Designing a minibinder for a cyclin-like domain from opium poppy

The chemical problem at this site was how to cover a mostly helical surface that mixes oily and polar groups. Leucine, methionine and aromatic side chains lie among small glycines and alanines, with glutamates, lysines and a glutamine close by. A binder has to bury the nonpolar parts while leaving the polar ones a partner or access to water.

The target was a cyclin-like domain-containing protein from Papaver somniferum, or possibly one domain of it: MQTEIDEAIRMGLVGCLLQFHIKLKLTTEVIFLAVHILDQYLSVNLVAGKEFPLVGLTALVLAGKYEEDSGIPVGDYVNVAEGVYSKKQILDMEKLILRKLGWTLAIPTTYHFLVRFIKAAEADKEMENTIIYFAKSGLMQ

The starting design was a minibinder of 66 residues: MTMLEEYKEDLEKLFEEALRTIKKLLDKGIITKEQYEEYVAQAIKNHELKIEGGKYLFGIMDDPKN

This is the structural model for those sequences.
Amino acid sequence: MQTEIDEAIRMGLVGCLLQFHIKLKLTTEVIFLAVHILDQYLSVNLVAGKEFPLVGLTALVLAGKYEEDSGIPVGDYVNVAEGVYSKKQILDMEKLILRKLGWTLAIPTTYHFLVRFIKAAEADKEMENTIIYFAKSGLMQ
Amino acid sequence: MTMLEEYKEDLEKLFEEALRTIKKLLDKGIITKEQYEEYVAQAIKNHELKIEGGKYLFGIMDDPKN
């Protein structure tokens, strides 16, 4: 397990992913999968501090490709990060993440379990949206 | 406006919405008062962590070596 400093860094990455997913109009499924990819990669790799933003951004790119048929072009992810990382850097990191994680991307996300909870509680649409919004705010629970 | 300043503004909006959401769960009887207090405390902690982490991450992204 990483230190308390790593906890803040991880939460910062989650905050960035939430911001970017709103800006890119990605679905709720994408943000939960992106956080899952991020957590899995960090669990099996020691990531240098300067690489954390690239890993987070790339996890979002991968999640977007997995969950959306047409996908958002990689150039749009470059633009939302204000060009700090090139398309090549993102694509190279994609290959690293896929090589390390392999088939773990097929594992159900926290969102899939929330859908079951919402249905069991017989939540109306407003309550469902409220629960999903809360879950996005507290992705560490 | 800097990337960090925009991040903080966007997170503040998300934090305020989270607090409203937790309140709705209490008002609808979905959670107890004890759970409400716990979830508010967790939302505050998470918000503080996101701000702290953001300062670090945007320091990295502003580094000219990138």

All structures and outcomes here were computed, and none was checked by experiment.

The starting binder laid two helices on the target. Its first helix ran past the target's C16, Q19 and K23 toward Y133 and E126, while its second crossed the stretch from the target's E7 to G15 and continued to P53. In each round a script made one swap in the binder, and the result was compared with the best design so far.

Round 1 made K45D, in the second helix. Owing to this swap, the predicted complex weakened sharply, and no reliable bound structure emerged. The binder's K45 had formed a salt bridge with the target's E7. Aspartate is shorter and negatively charged, so it probably replaced an attraction with a repulsion. The starting design was kept.

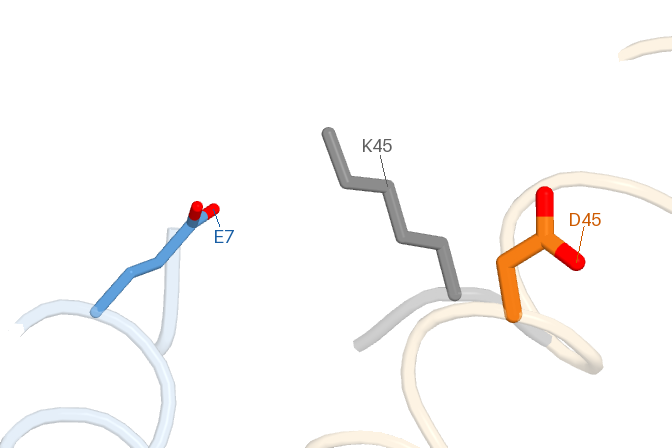
K45D beside the target's E7, with the old side chain in gray, the new one in orange and target residues in blue. Dashes in these pictures mark polar contacts in a single prediction; a bond that most other predictions lack is treated as absent in the text.

Round 2 tried L11I, in the first helix, which probably left the binder holding the target about as tightly as before. Leucine had only grazed the target's G15, whereas isoleucine packed against it. Elsewhere the binder's K28 gained packing on the target's E126, but its L14 lost contact with the target's I22. These small shifts may have offset each other, and the swap was not carried forward.

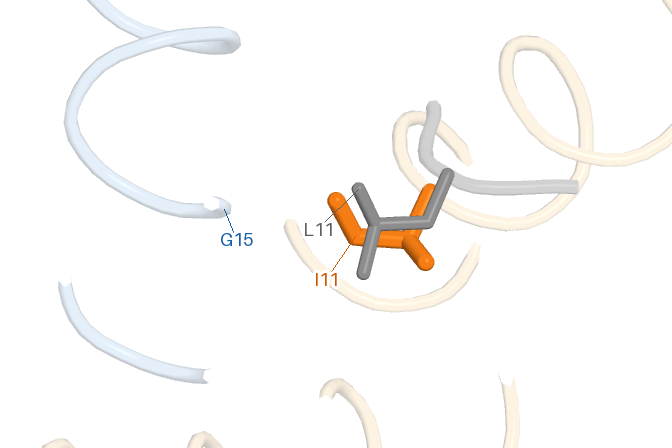
L11I next to the target's G15.

Round 3 brought L49K, and its predicted consequence for complex formation was a large loss. The binder's L49, in the second helix, had rested on the target's E7, A8 and M11. Lysine might in principle have paired with that glutamate, but the variant could not be placed on the target with confidence. A flexible, charged side chain was presumably a poor substitute for leucine against alanine and methionine. Leucine stayed.

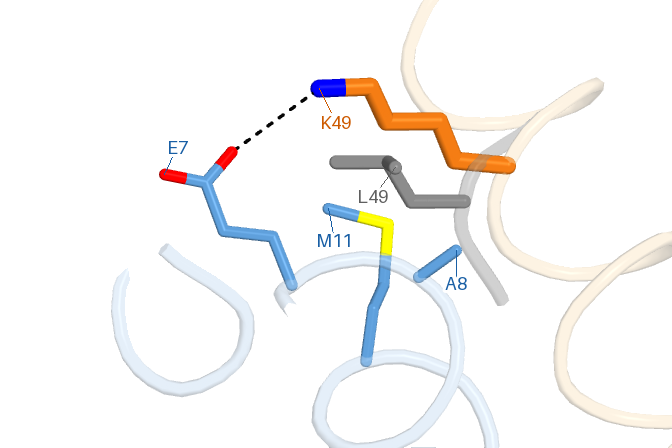
L49K among the target's E7, A8 and M11.

In round 4 the swap was K13L, and we would expect this variant to bind far more weakly than the best design so far. The binder's K13, in the first helix, had made no consistent contact with the target, yet the leucine version had no dependable binding arrangement. The contacts did not explain this result, and the swap was dropped.

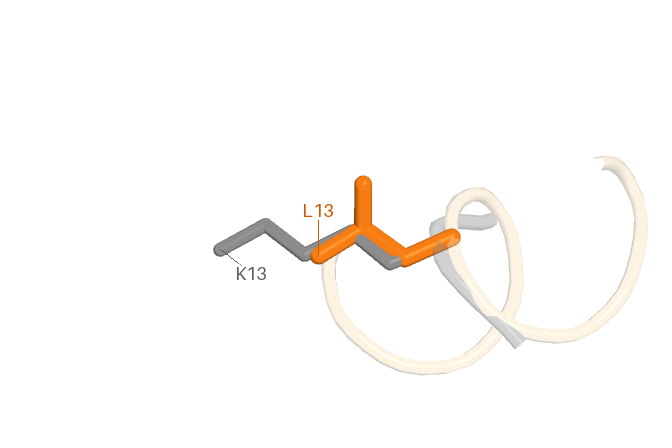
K13L, with no target residue near enough to be drawn.

Round 5 tested L49T. Carrying it, the binder was predicted to attach much less firmly, and its position on the target became uncertain. Threonine is shorter than leucine, bears a hydroxyl and branches right next to the backbone, which suits a helix less well. It likely could not cover the target's E7, A8 and M11 as leucine had, even though it introduced no charge. It was discarded.

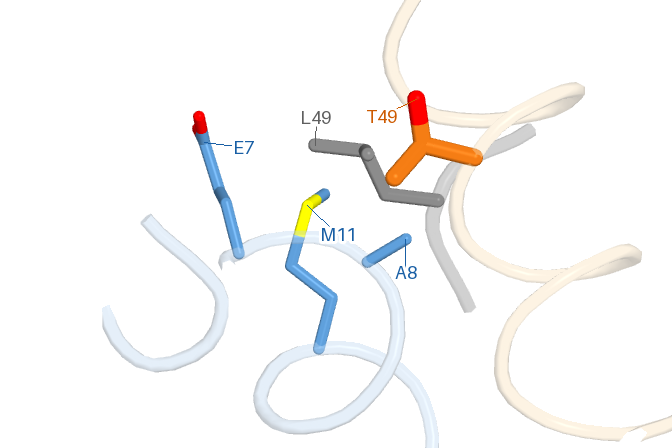
L49T facing the target's E7, A8 and M11.

Round 6 changed the same position with L49P. The modelled complex weakened greatly, leaving no trustworthy structure to inspect. Proline lacks leucine's reach toward the target's A8 and M11, and it has no backbone NH to donate to a helical hydrogen bond. Lost packing and a distorted second helix could both have contributed. The starting design remained the best so far.

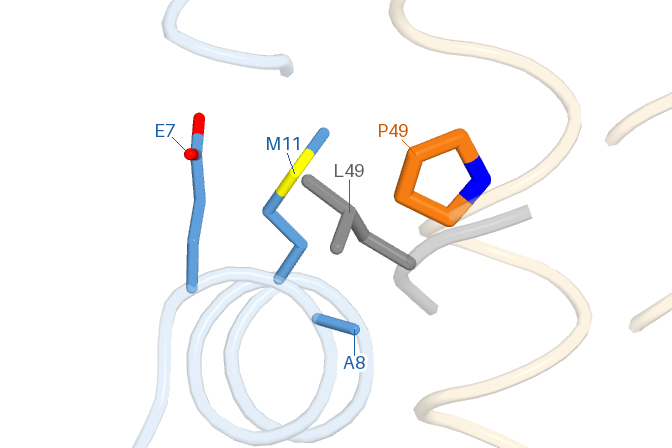
L49P opposite the target's E7, A8 and M11.

Round 7 made E17M, in the first helix, which probably left the binder gripping the target far less tightly. The binder's E17 had packed on the target's Y133. Methionine often sits well against an aromatic ring, but this variant yielded no convincing complex. The glutamate may have helped through its charge or by keeping that edge soluble, though its packing alone did not account for the result. It was retained.

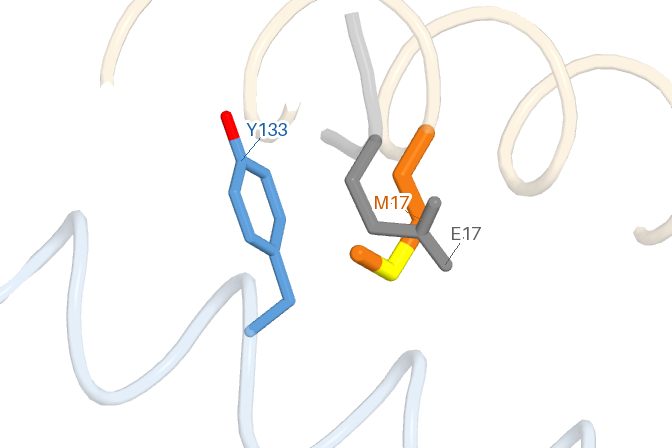
E17M beside the target's Y133.

Round 8 introduced Y56N, with a steep predicted loss in complex formation. The binder's Y56, in the second helix, had lain against the target's I9. An aromatic ring offers a broad surface to an aliphatic side chain, and the small polar amide of asparagine offers little. The loss of that cover plausibly explains why the variant found no well-defined place on the target. The swap was rejected.

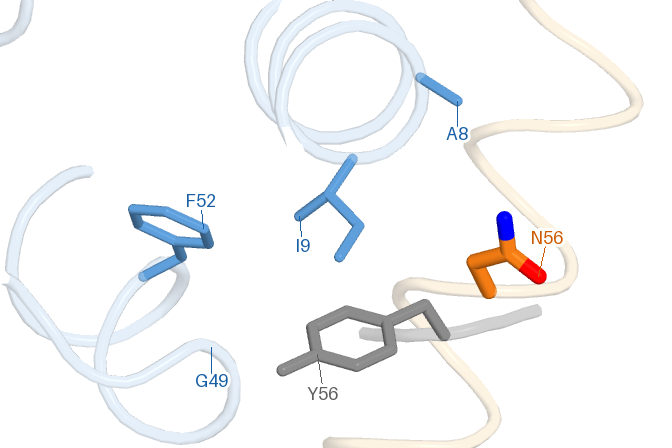
Y56N near the target's A8, I9, G49 and F52.

For the E6H variant of round 9, we would expect binding on par with the best design so far. The binder's E6, early in the first helix, had made a salt bridge with the target's K23 while sitting near the like charge of the target's E82. Histidine only brushed the target's Q19 and E82. Giving up an attraction and a repulsion together may have come out roughly even, and the glutamate was left in place.

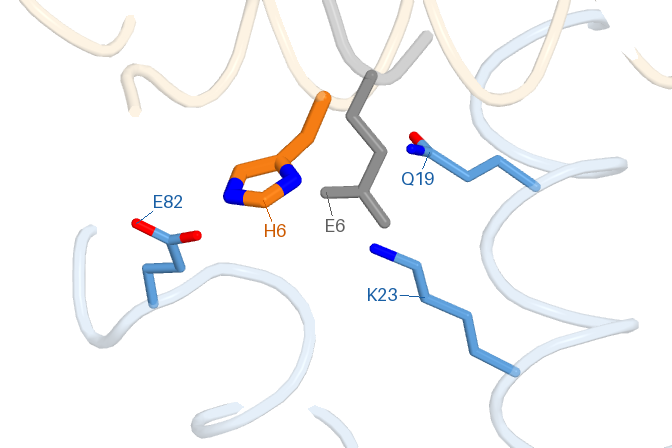
E6H among the target's Q19, K23 and E82.

Round 10 tried A18H, in the first helix, and with it the binder was predicted to attach more firmly. Alanine had scarcely reached the target's Y133 and S137. Histidine packed against S137 and hydrogen-bonded to it, and the binder's L11 also settled onto the target's G15. The imidazole ring seems to have filled spare room while giving the serine a polar partner. This variant became the best design so far.

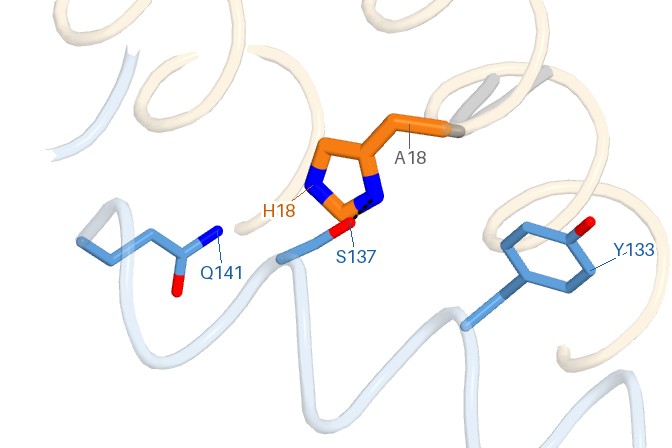
A18H near the target's Y133, S137 and Q141.

Round 11 added L49V to that design. Owing to the swap, the computed complex was much weaker, with no credible bound arrangement. Valine is nonpolar like leucine, but it is a carbon shorter and less at home in a helix. Taken with lysine, threonine and proline, it suggested that the patch formed by the target's E7, A8 and M11 called for leucine's length and shape as well as its oiliness. The swap was not kept.

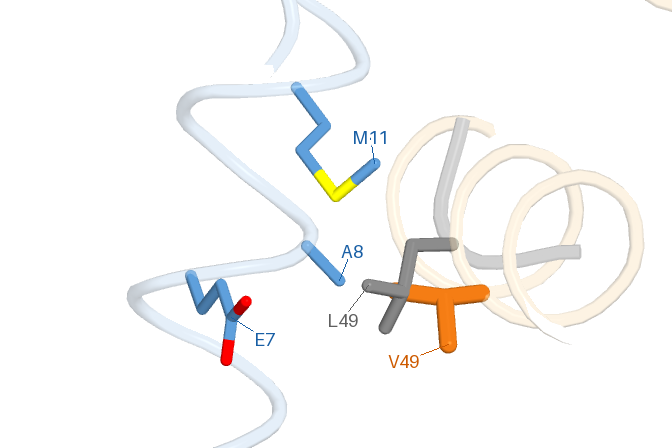
L49V against the target's E7, A8 and M11.

Round 12 made K50M, in the second helix, which probably left the binder holding the target more tightly. In the best design so far, the binder's K50 had packed on the target's M11 and M140. Methionine kept both contacts and also packed on the target's G15. It offers a long, flexible side chain without a charge to bury, which likely suited a spot lined by two methionines. K50M was carried forward with A18H.

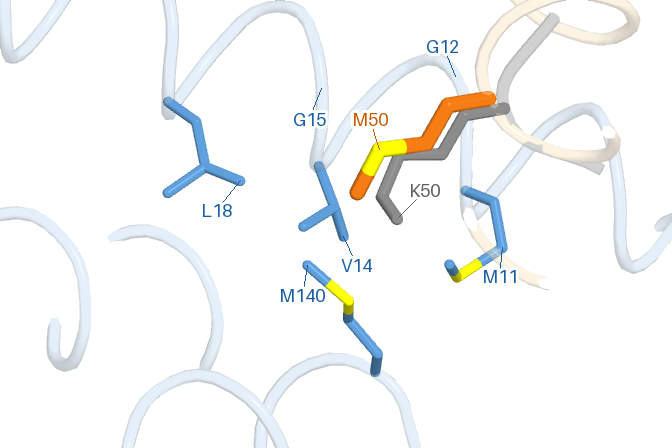
K50M among the target's M11, G12, V14, G15, L18 and M140.

Round 13 brought G53D, and the predicted consequence was a large loss for the complex. The binder's G53, in the second helix, had been in faint contact with the target's A8, I9 and G12. The variant gave no reliable structure, so the reason had to be inferred from the earlier design. Glycine probably let the helices approach closely, leaving too little space or water for a charged aspartate. Glycine stayed.

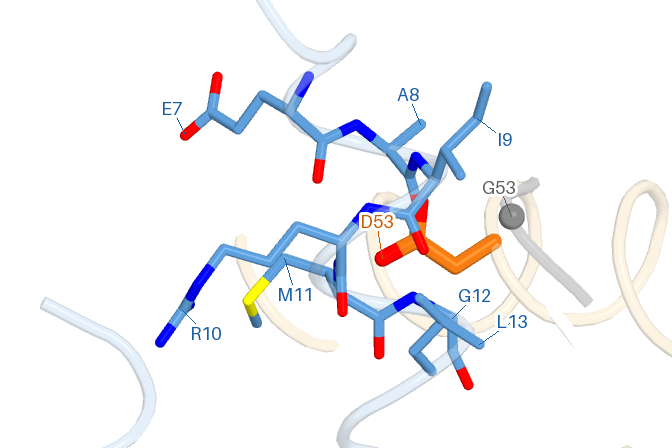
G53D, laid onto the earlier design's pose, beside the target's residues E7 through L13.

For F58P, in round 14, we would expect far weaker binding than that of the best design so far. The binder's F58 had packed on the target's C16, and with proline there the binder could not be positioned with any certainty. The swap removed an aromatic surface and put a helix-disrupting residue into the second helix, and either could have been responsible. It was dropped.

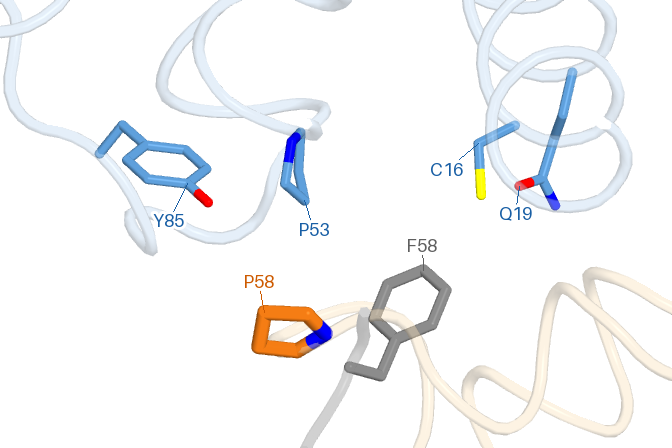
F58P near the target's C16, Q19, P53 and Y85.

Round 15 tested P64I, at the end of the second helix. Carrying it, the binder was expected to attach more firmly. Proline had made no lasting contact, whereas isoleucine packed on V84 and Y85 in a loop of the target. The binder's neighboring K65 also gained a salt bridge with the target's E82. Isoleucine apparently extended the nonpolar interface, and removing proline may have let the helix end sit better. P64I joined A18H and K50M in the best design so far.

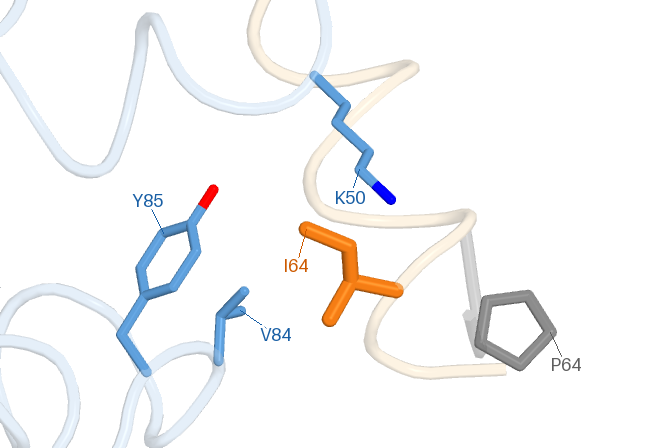
P64I near the target's K50, V84 and Y85.

Round 16 made K45R, and the modelled complex stayed about as strong as before. In the best design so far, the binder's K45 made only glancing contact with the target's E7. Arginine formed a salt bridge with it, and the binder's Q42 gained a hydrogen bond to the target's Q141. Such polar contacts may add little when water competes for them. Alongside K45D, this suggested that avoiding a negative charge here mattered more than making the bridge. The swap was not adopted.

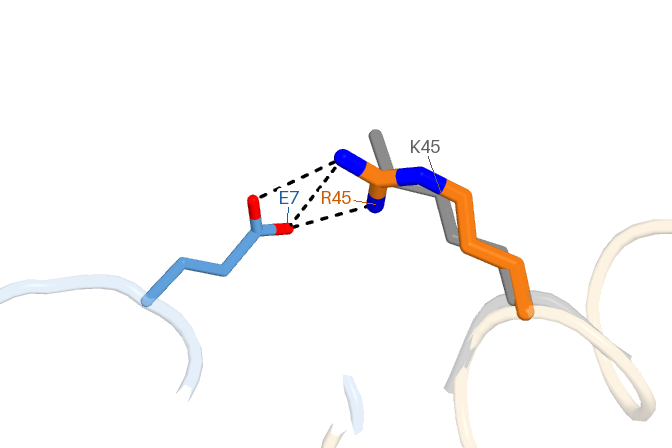
K45R beside the target's E7.

The best design overall came from round 15 and carried A18H, K50M and P64I. It had a confidently modelled interface and was predicted to bind far better than the starting design.

Its sequence was: MTMLEEYKEDLEKLFEEHLRTIKKLLDKGIITKEQYEEYVAQAIKNHELMIEGGKYLFGIMDDIKN

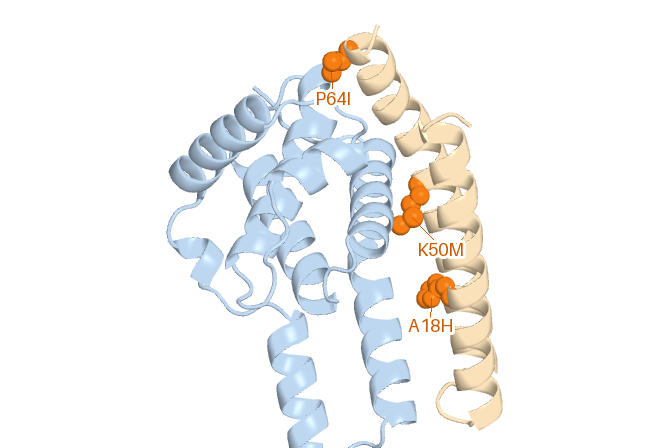
The whole final complex, with the target in pale blue, the binder in pale orange and the side chains that differ from the start as orange spheres.

For this target, the predictions favored a largely nonpolar face on the binder's second helix: leucine at 49 against the target's A8 and M11, uncharged methionine at 50 against M11, G15 and M140, and glycine at the close approach at 53. They also favored aromatic rings at 56 and 58, on the target's I9 and C16, and isoleucine at 64, on V84 and Y85. The binder's L57, I60 and M61 packed around the target's P53, and its Y7 and D10 hydrogen-bonded to the target's G12 backbone and Q19, but none of these was varied.

On the binder's first helix, the predictions favored histidine at 18 as a partner for the target's S137, and keeping K13 and E17, for reasons that remained unclear. Positions 6 and 11 tolerated the one swap tried at each, and 45 accepted lysine or arginine. The predictions argued against aspartate at 45 or 53, shorter or charged side chains at 49, a small polar one at 56, and proline within the second helix.